Substitutions in a minibinder against an Achromobacter DUF4224 protein

The target is a DUF4224 domain-containing protein from Achromobacter, possibly a single domain of it.

Target sequence: MDDPILSDAALKRLTGYTKAAAQQRVLNEYGIPYRVVRKHTIVLVTHVTAWVEGREVPRHSAPNLSAVT

Starting binder sequence: SFEKILTEGDVWVLFQIGVNIRKLFAARGVSEKTVREVLRNFVKAFRVSGDKDAFRRTVRKIRKIAKDNGVSDIIKPHLNFVKYFFGYDDLSD

The two are predicted to dock like this:
């Protein structure tokens, strides 16, 4: 993705709030995943576009750990 | 067709379209499958917005889906805004 994390300004615009707790309530309402890092709300751009499309949103940018036996 | 990298402005507009279309189509009893199809084509329209012909084809597809489901009145202002947003105000579609 060309912009993996929404900027603070973009997150404020998207949620309508500056305070992290209020932002999280909006994200929870829509079911968009987020993380809290140093009291800031972090949202991946790809999770927003996946939500728009109605696709299952990846919960983490987990490494591809193919089962190897 | 070449797909562009979405800007934060694109993402914000798509988010608003997503909220509106879900709410308004649900009120009309339009299926979730159709809602997803429409919204996937809105995302595609943004991704192909640098290619006028691909954009036009995608807008026509959205318009047809809406017509077939009796929601042209809801779709028209959203498509008009998207055309304006990308500078395609006078695009025939």
């Amino acid at each position: 993705m060309d912009d993996p994390i929404l900027s603070d300004a973009a997150l404020k615009r998207l949620t309508g709030y500056t305070k992290a707790a209020a932002q999280q309530r909006v994200l929870n309402e829509y079911g968009i995943p987020y993380r809290v890092v140093r009291k800031h709300t972090i949202v991946l751009v790809t999770h927003v576009t996946a939500w728009v499309e109605g696709r299952e949103v990846p919960r983490h940018s987990a490494p591809n750990l193919s089962a190897v036996t | 067709s070449f797909e562009k990298i979405l800007t934060e402005g694109d993402v914000w507009v798509l988010f608003q379209i997503g909220v509106n279309i879900r709410k308004l189509f649900a009120a009309r009893g339009v299926s979730e499958k159709t809602v997803r199809e429409v919204l996937r084509n809105f995302v595609k329209a943004f991704r192909v917005s640098g290619d006028k012909d691909a954009f036009r084809r995608t807008v026509r597809k959205i318009r047809k889906i809406a017509k077939d489901n009796g929601v042209s009145d809801i779709i028209k202002p959203h498509l008009n805004f998207v055309k304006y947003f990308f500078g395609y105000d006078d695009l025939s579609d």

All structures and binding effects here are computed rather than measured.

The first mutant changes binder Ile5 to Asp and Val11 to Ile, and the predicted verdict is an impaired binder. In the starting template, loop residue Ile5 has no stable contact, while Val11 in helix 1 rests against target Val48. The mutant has no reliable placement, so neither substitution can be singled out.

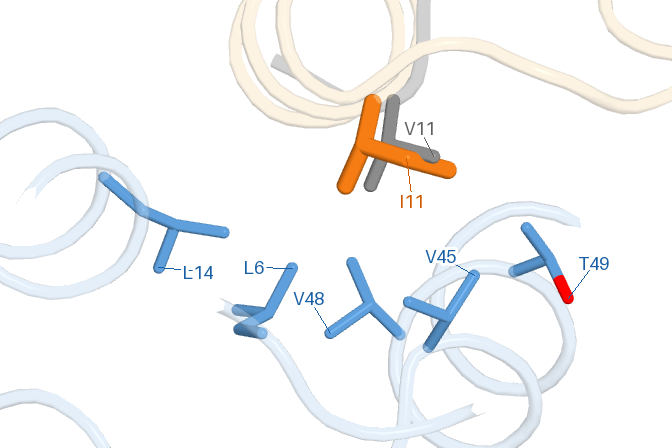
Val11 to Ile near target Val45 and Val48, with the old side chain gray, the new one orange and target residues blue. Here and below, any dashes link polar atoms that lie close in one sampled model; the description keeps to bonds found in a majority of the models.

With binder Arg22 to Ala and Arg40 to Asp, predicted engagement of the target wanes sharply. Arg22 in helix 1 hydrogen-bonds to the backbone of target Trp51 and Val52, and Arg40 in helix 2 to that of Glu53. The mutant's position is uncertain, but neither replacement can donate such bonds from its side chain.

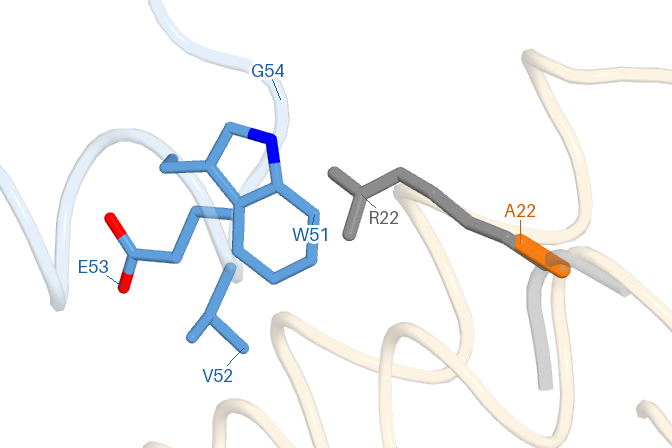
Arg22 to Ala, overlaid on the template's pose, near target Trp51 and Val52.

After binder Trp12 to Tyr and Val43 to Lys, the modelled interface is far less stable. Trp12 in helix 1 lies against target Arg13 and bonds to its backbone, while Val43 in helix 2 touches target Val52 and Glu53. No dependable pose emerges, though burying a lysine there could be costly.

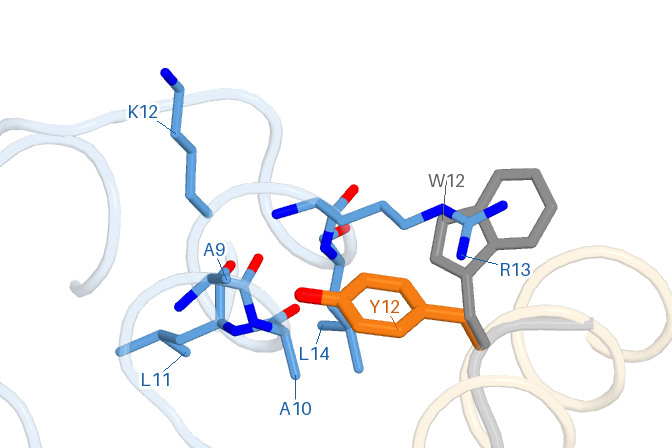
Trp12 to Tyr, overlaid on the template's pose, near target Ala10 and Arg13.

Versus the template, binder Trp12 to Glu is predicted to bind better. Glu12 gives up the backbone hydrogen bond but touches target Ala10 and Arg13 and forms a salt bridge with the latter. Charge pairing, reduced bulk or both may account for the gain. This mutant becomes the template.

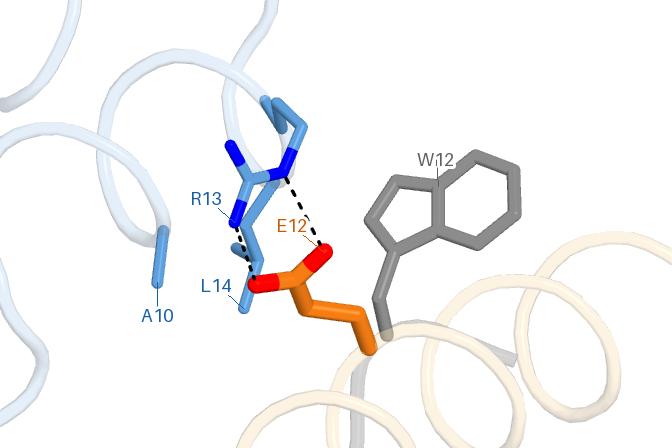
Trp12 to Glu beside target Ala10, Arg13 and Leu14.

The expected effect on affinity of binder Glu8 to Ser with Glu12 to Ala is strongly beneficial. Glu8 in helix 1 bonded to target Ser7, whereas Ser8 bonds to the backbone of target Ile5 and Ser7 and touches target Leu6. Ala12 loses the salt bridge but adds contact with target Leu14, and binder Gln16 gains a bond to the target Arg13 backbone. Smaller side chains may let the helix sit closer, although their contributions cannot be separated. Both are carried forward.

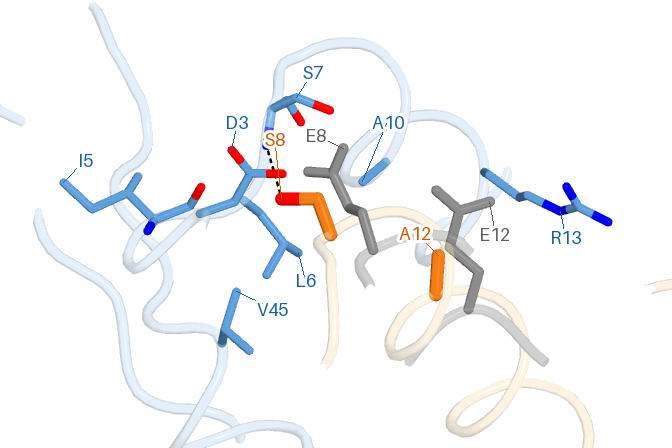
Glu8 to Ser and Glu12 to Ala near target Ile5, Leu6, Ser7, Ala10 and Arg13.

For binder Gln16 to Met with Arg22 to Lys, the computed verdict is a severely impaired binder. Met16 in helix 1 touches target Arg13 but cannot reproduce the amide's hydrogen bond. Lys22 stays against target Trp51 without the arginine's backbone bonds. Either polar loss could be responsible.

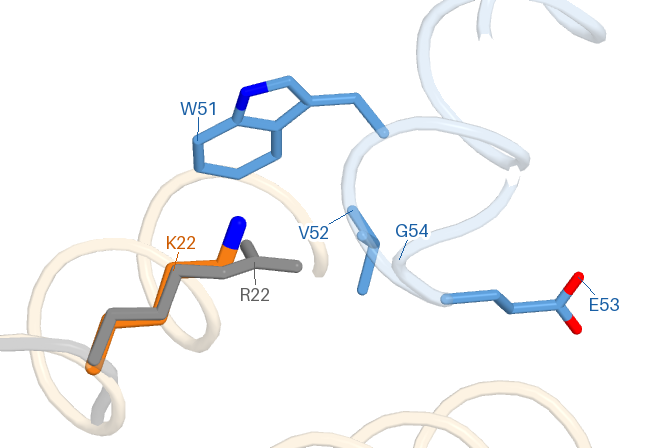
Arg22 to Lys near target Trp51 and Val52.

With binder Ile5 to Pro and Gly9 to Asp, predicted engagement intensifies. Pro5 contacts target Met1 where Ile5 touched Asp2, and Asp9 in helix 1 replaces a glancing contact with target Ala10 by a salt bridge to Arg13. Binder Leu6 leaves target Thr49 and bonds through its backbone to Asp2 and Asp3. Proline may steady this loop, though either substitution could supply the gain. Both enter the template.

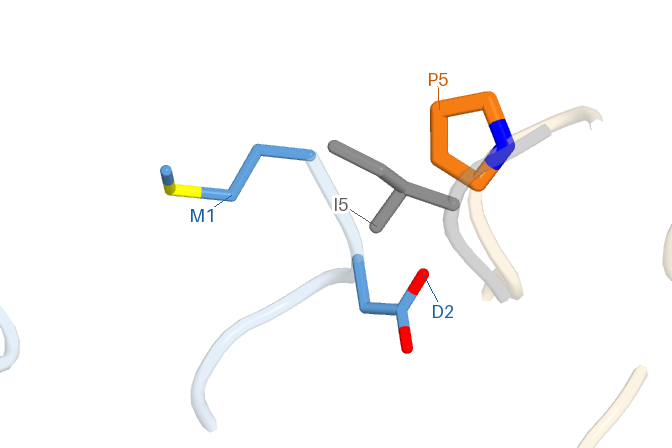
Ile5 to Pro beside target Met1 and Asp2.

After binder Leu14 to Arg and Arg47 to Thr, the modelled interface is much less stable. The template's Leu14 in helix 1 meets target Val52, and its Arg47 in helix 2 pairs with target Asp2. The mutant cannot be placed reliably, perhaps because it both charges a nonpolar contact and removes a salt bridge.

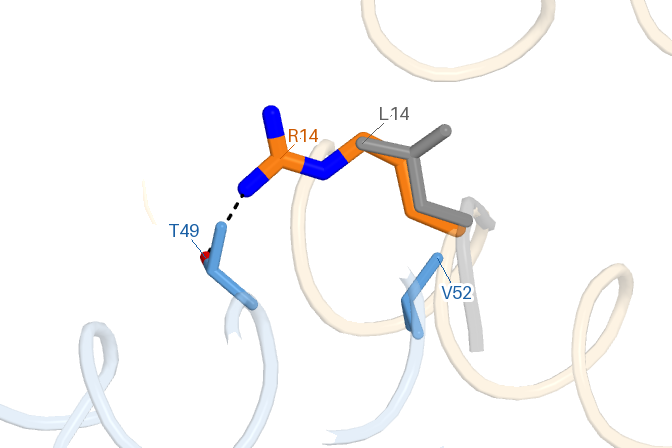
Binder Leu14 to Arg near target Thr49 and Val52.

Versus the template, binder Arg22 to Lys alone is predicted to bind about equally well. Lys22 keeps the packing and backbone bond at target Trp51, though its bond to Val52 and binder Leu14's contact there disappear. This tolerance points to Gln16 to Met in the earlier pair, with the caveat that the template has since changed. Arg22 is retained.

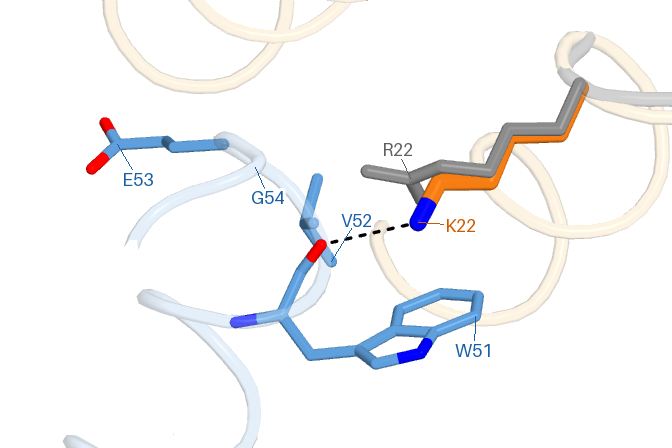
Arg22 to Lys near target Trp51, Val52 and Glu53.

No appreciable effect on affinity is expected from binder Thr7 to Phe. This loop position only grazes target Asp3, and the ring makes fuller contact, but an acidic residue probably offers it little. Thr7 stays.

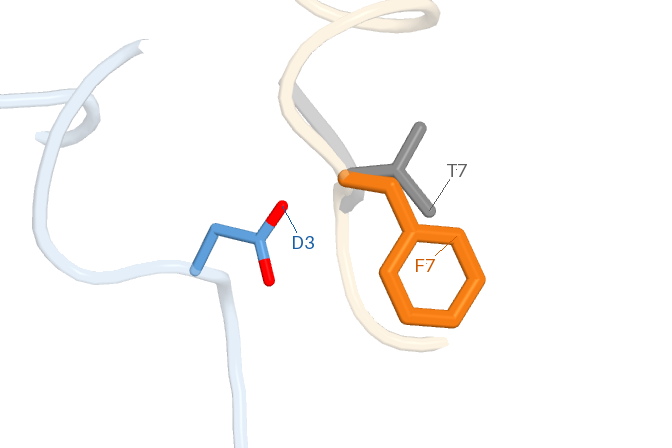
Thr7 to Phe beside target Asp3.

For binder Leu39 to Trp with Arg47 to Asp, the predicted verdict is a greatly impaired binder. Leu39 in helix 2 rests on target Val52, where an indole may not fit, and Asp47 would face target Asp2 with a like charge. Without a trustworthy pose, both explanations are tentative.

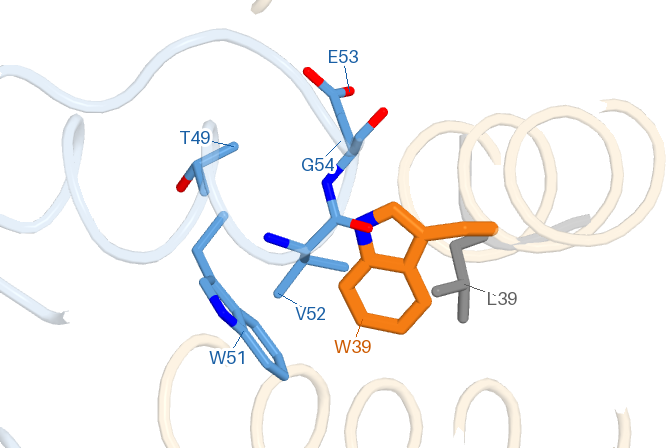
Leu39 to Trp, overlaid on the template's pose, near target Trp51, Val52 and Glu53.

With binder Leu39 to Phe alone, predicted engagement falls steeply. The ring still touches target Val52, but binder Arg40 loses its hold on target Glu53, and the template's bond from Ser8 to target Asp3 breaks. The larger side chain apparently displaces the binder.

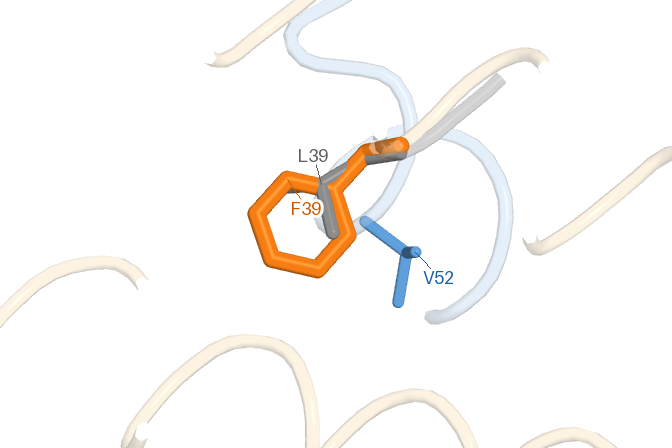
Leu39 to Phe against target Val52.

After binder Asp9 to Glu and Val43 to Pro, the computed interface is far less stable. Glu9 keeps the salt bridge to target Arg13, and Pro43 touches target Val52 as well as Glu53. However, binder Pro5 and Leu6 release target Met1 and Asp2. Proline lacks the amide hydrogen a helix needs, so distortion of helix 2 is a plausible cause.

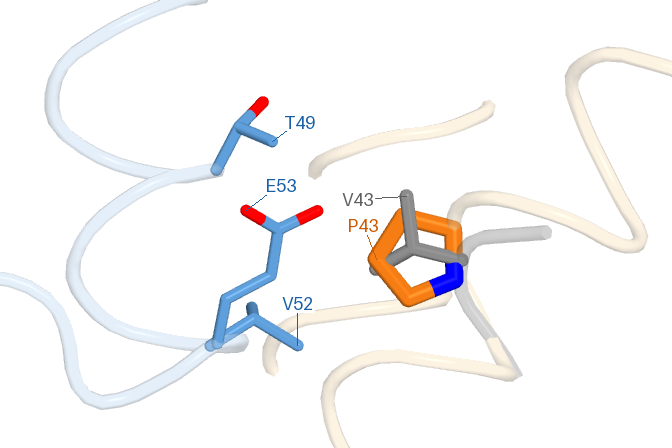
Val43 to Pro near target Thr49, Val52 and Glu53.

Versus the template, binder Val11 to Ile with Ala12 to Phe is predicted to bind much worse. Ile11 keeps target Val45 and Val48 but loses target Leu6, while Phe12 keeps Arg13 but loses target Ala10 and Leu14. Hydrogen bonds from binder Leu6 and Ser8 to target Asp3 also vanish, suggesting that added bulk lifts helix 1.

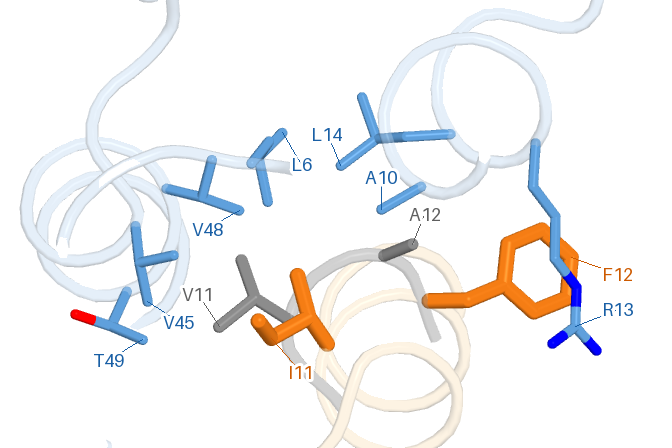
Val11 to Ile and Ala12 to Phe near target Leu6, Ala10, Arg13, Leu14 and Val48.

The expected effect on affinity of binder Leu39 to Phe with Arg40 to Lys is strongly detrimental. Phe39 reaches target Trp51 as well as Val52, but Lys40 has no lasting contact in place of the bond to Glu53. Binder Arg47 gains a salt bridge to target Glu53, while the binder's loop loses contacts with target Met1 and Asp2. Since Phe39 alone is already costly, the lysine's share is unknown.

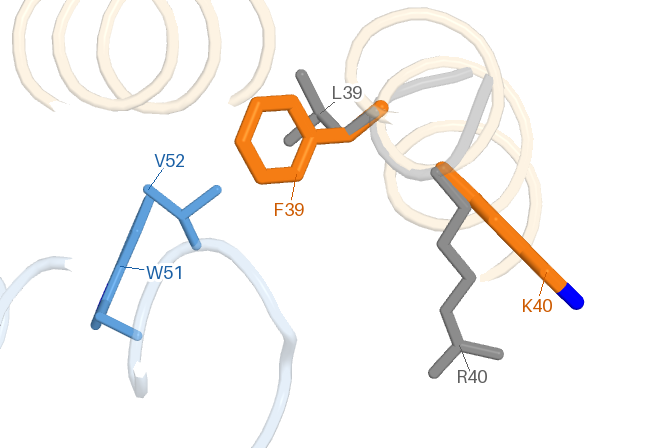
Leu39 to Phe and Arg40 to Lys near target Trp51 and Val52, with the template overlaid on the mutant's pose.

For binder Ala12 to Phe with Val19 to Ile, the modelled verdict is a heavily impaired binder. Phe12 loses target Ala10, and Ile19 in helix 1 keeps target Tyr30 but loses Trp51. Binder Ser8 no longer bonds to target Asp3 or Ile5. Crowding is again plausible, though neither substitution is isolated.

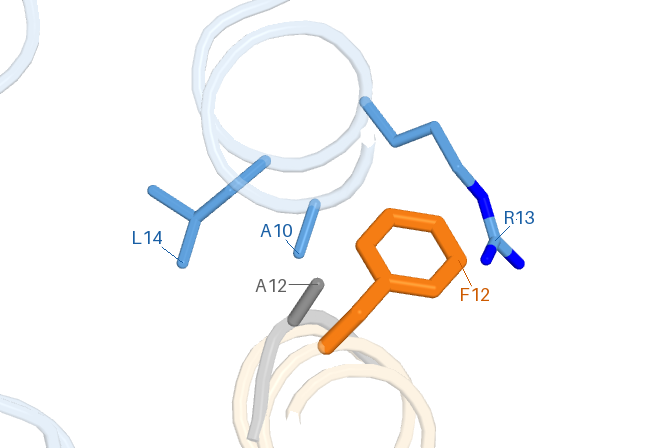
Ala12 to Phe near target Ala10, Arg13 and Leu14.

With binder Lys4 to Asn and Leu39 to Ile, predicted engagement weakens greatly. Loop position 4 has no consistent contact in either form, and Ile39 still meets target Val52. Binder Pro5 shifts from target Met1 to Asp2, and binder Leu6 from Asp2 to Thr49. The substituted residues' own contacts do not explain the loss.

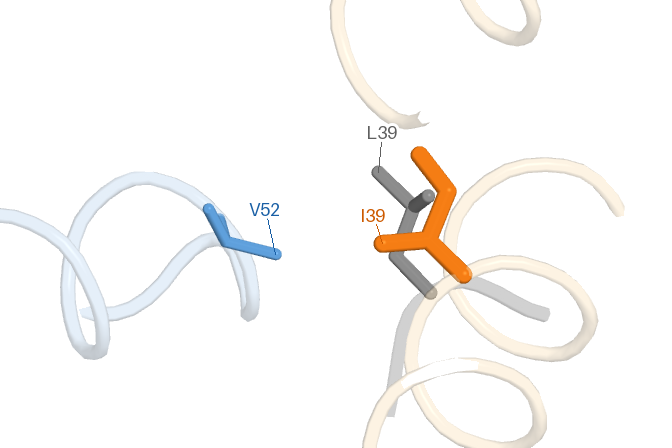
Leu39 to Ile against target Val52.

After binder Asp9 to Glu alone, the modelled interface is about as stable as before. Glu9 trades the salt bridge with target Arg13 for a hydrogen bond to Ser7, and approaches the like charge of Asp3. The bridge thus seems replaceable, and Val43 to Pro is the likelier cause of the earlier pair's decline. Asp9 is retained.

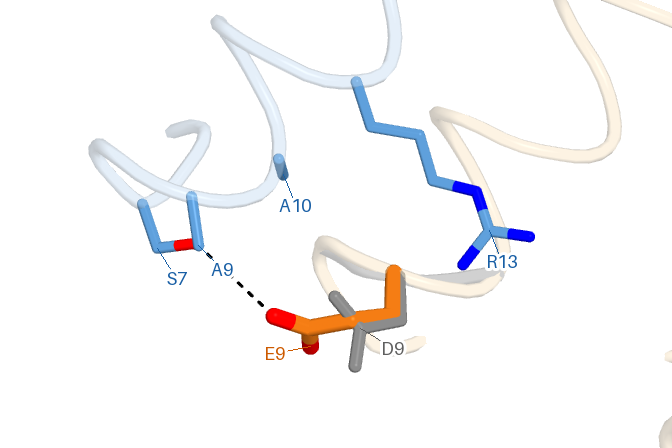
Asp9 to Glu near target Ser7, Ala10 and Arg13.

The best design overall carries Ile5 to Pro, Glu8 to Ser, Gly9 to Asp and Trp12 to Ala. It is predicted to bind far better than the start, with a confidently modelled interface.

Final binder sequence: SFEKPLTSDDVAVLFQIGVNIRKLFAARGVSEKTVREVLRNFVKAFRVSGDKDAFRRTVRKIRKIAKDNGVSDIIKPHLNFVKYFFGYDDLSD

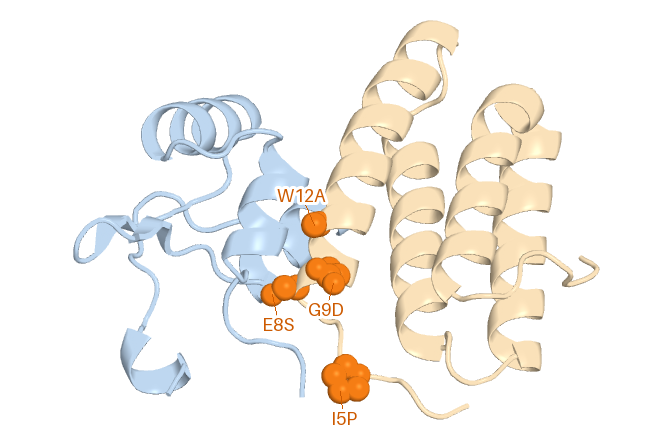
The final complex, with the target pale blue, the binder pale orange and side chains that differ from the start as orange spheres.

For this target, the predictions favor a close-fitting helix 1 with small residues at binder positions 8 and 12: serine to bond with the backbone of target Ile5 and Ser7, and alanine to rest on target Ala10, Arg13 and Leu14. Position 9 accepts either acidic side chain, and Pro5 and Leu6 of the binder hold the target's N-terminus. Binder Val11, Leu14, Phe15 and Val19 supply the nonpolar core, with the unvaried Phe15 contacting target Leu14, Tyr30, Ile32, Val48 and Trp51. In helix 2, leucine at position 39 suits target Val52, and valine at 43 sits against Glu53.

Around this core, the predictions favor hydrogen-bond donors to the target's backbone, namely binder Gln16, Arg or Lys at 22, and Arg40, together with Arg47 opposite target Asp2. The clearest substitution to avoid is phenylalanine at binder position 39. Evidence from paired substitutions also argues against aromatic rings at 12, isoleucine at 11, 19 or 39, charge at 14 or 43, proline within helix 2, and removal of those polar contacts.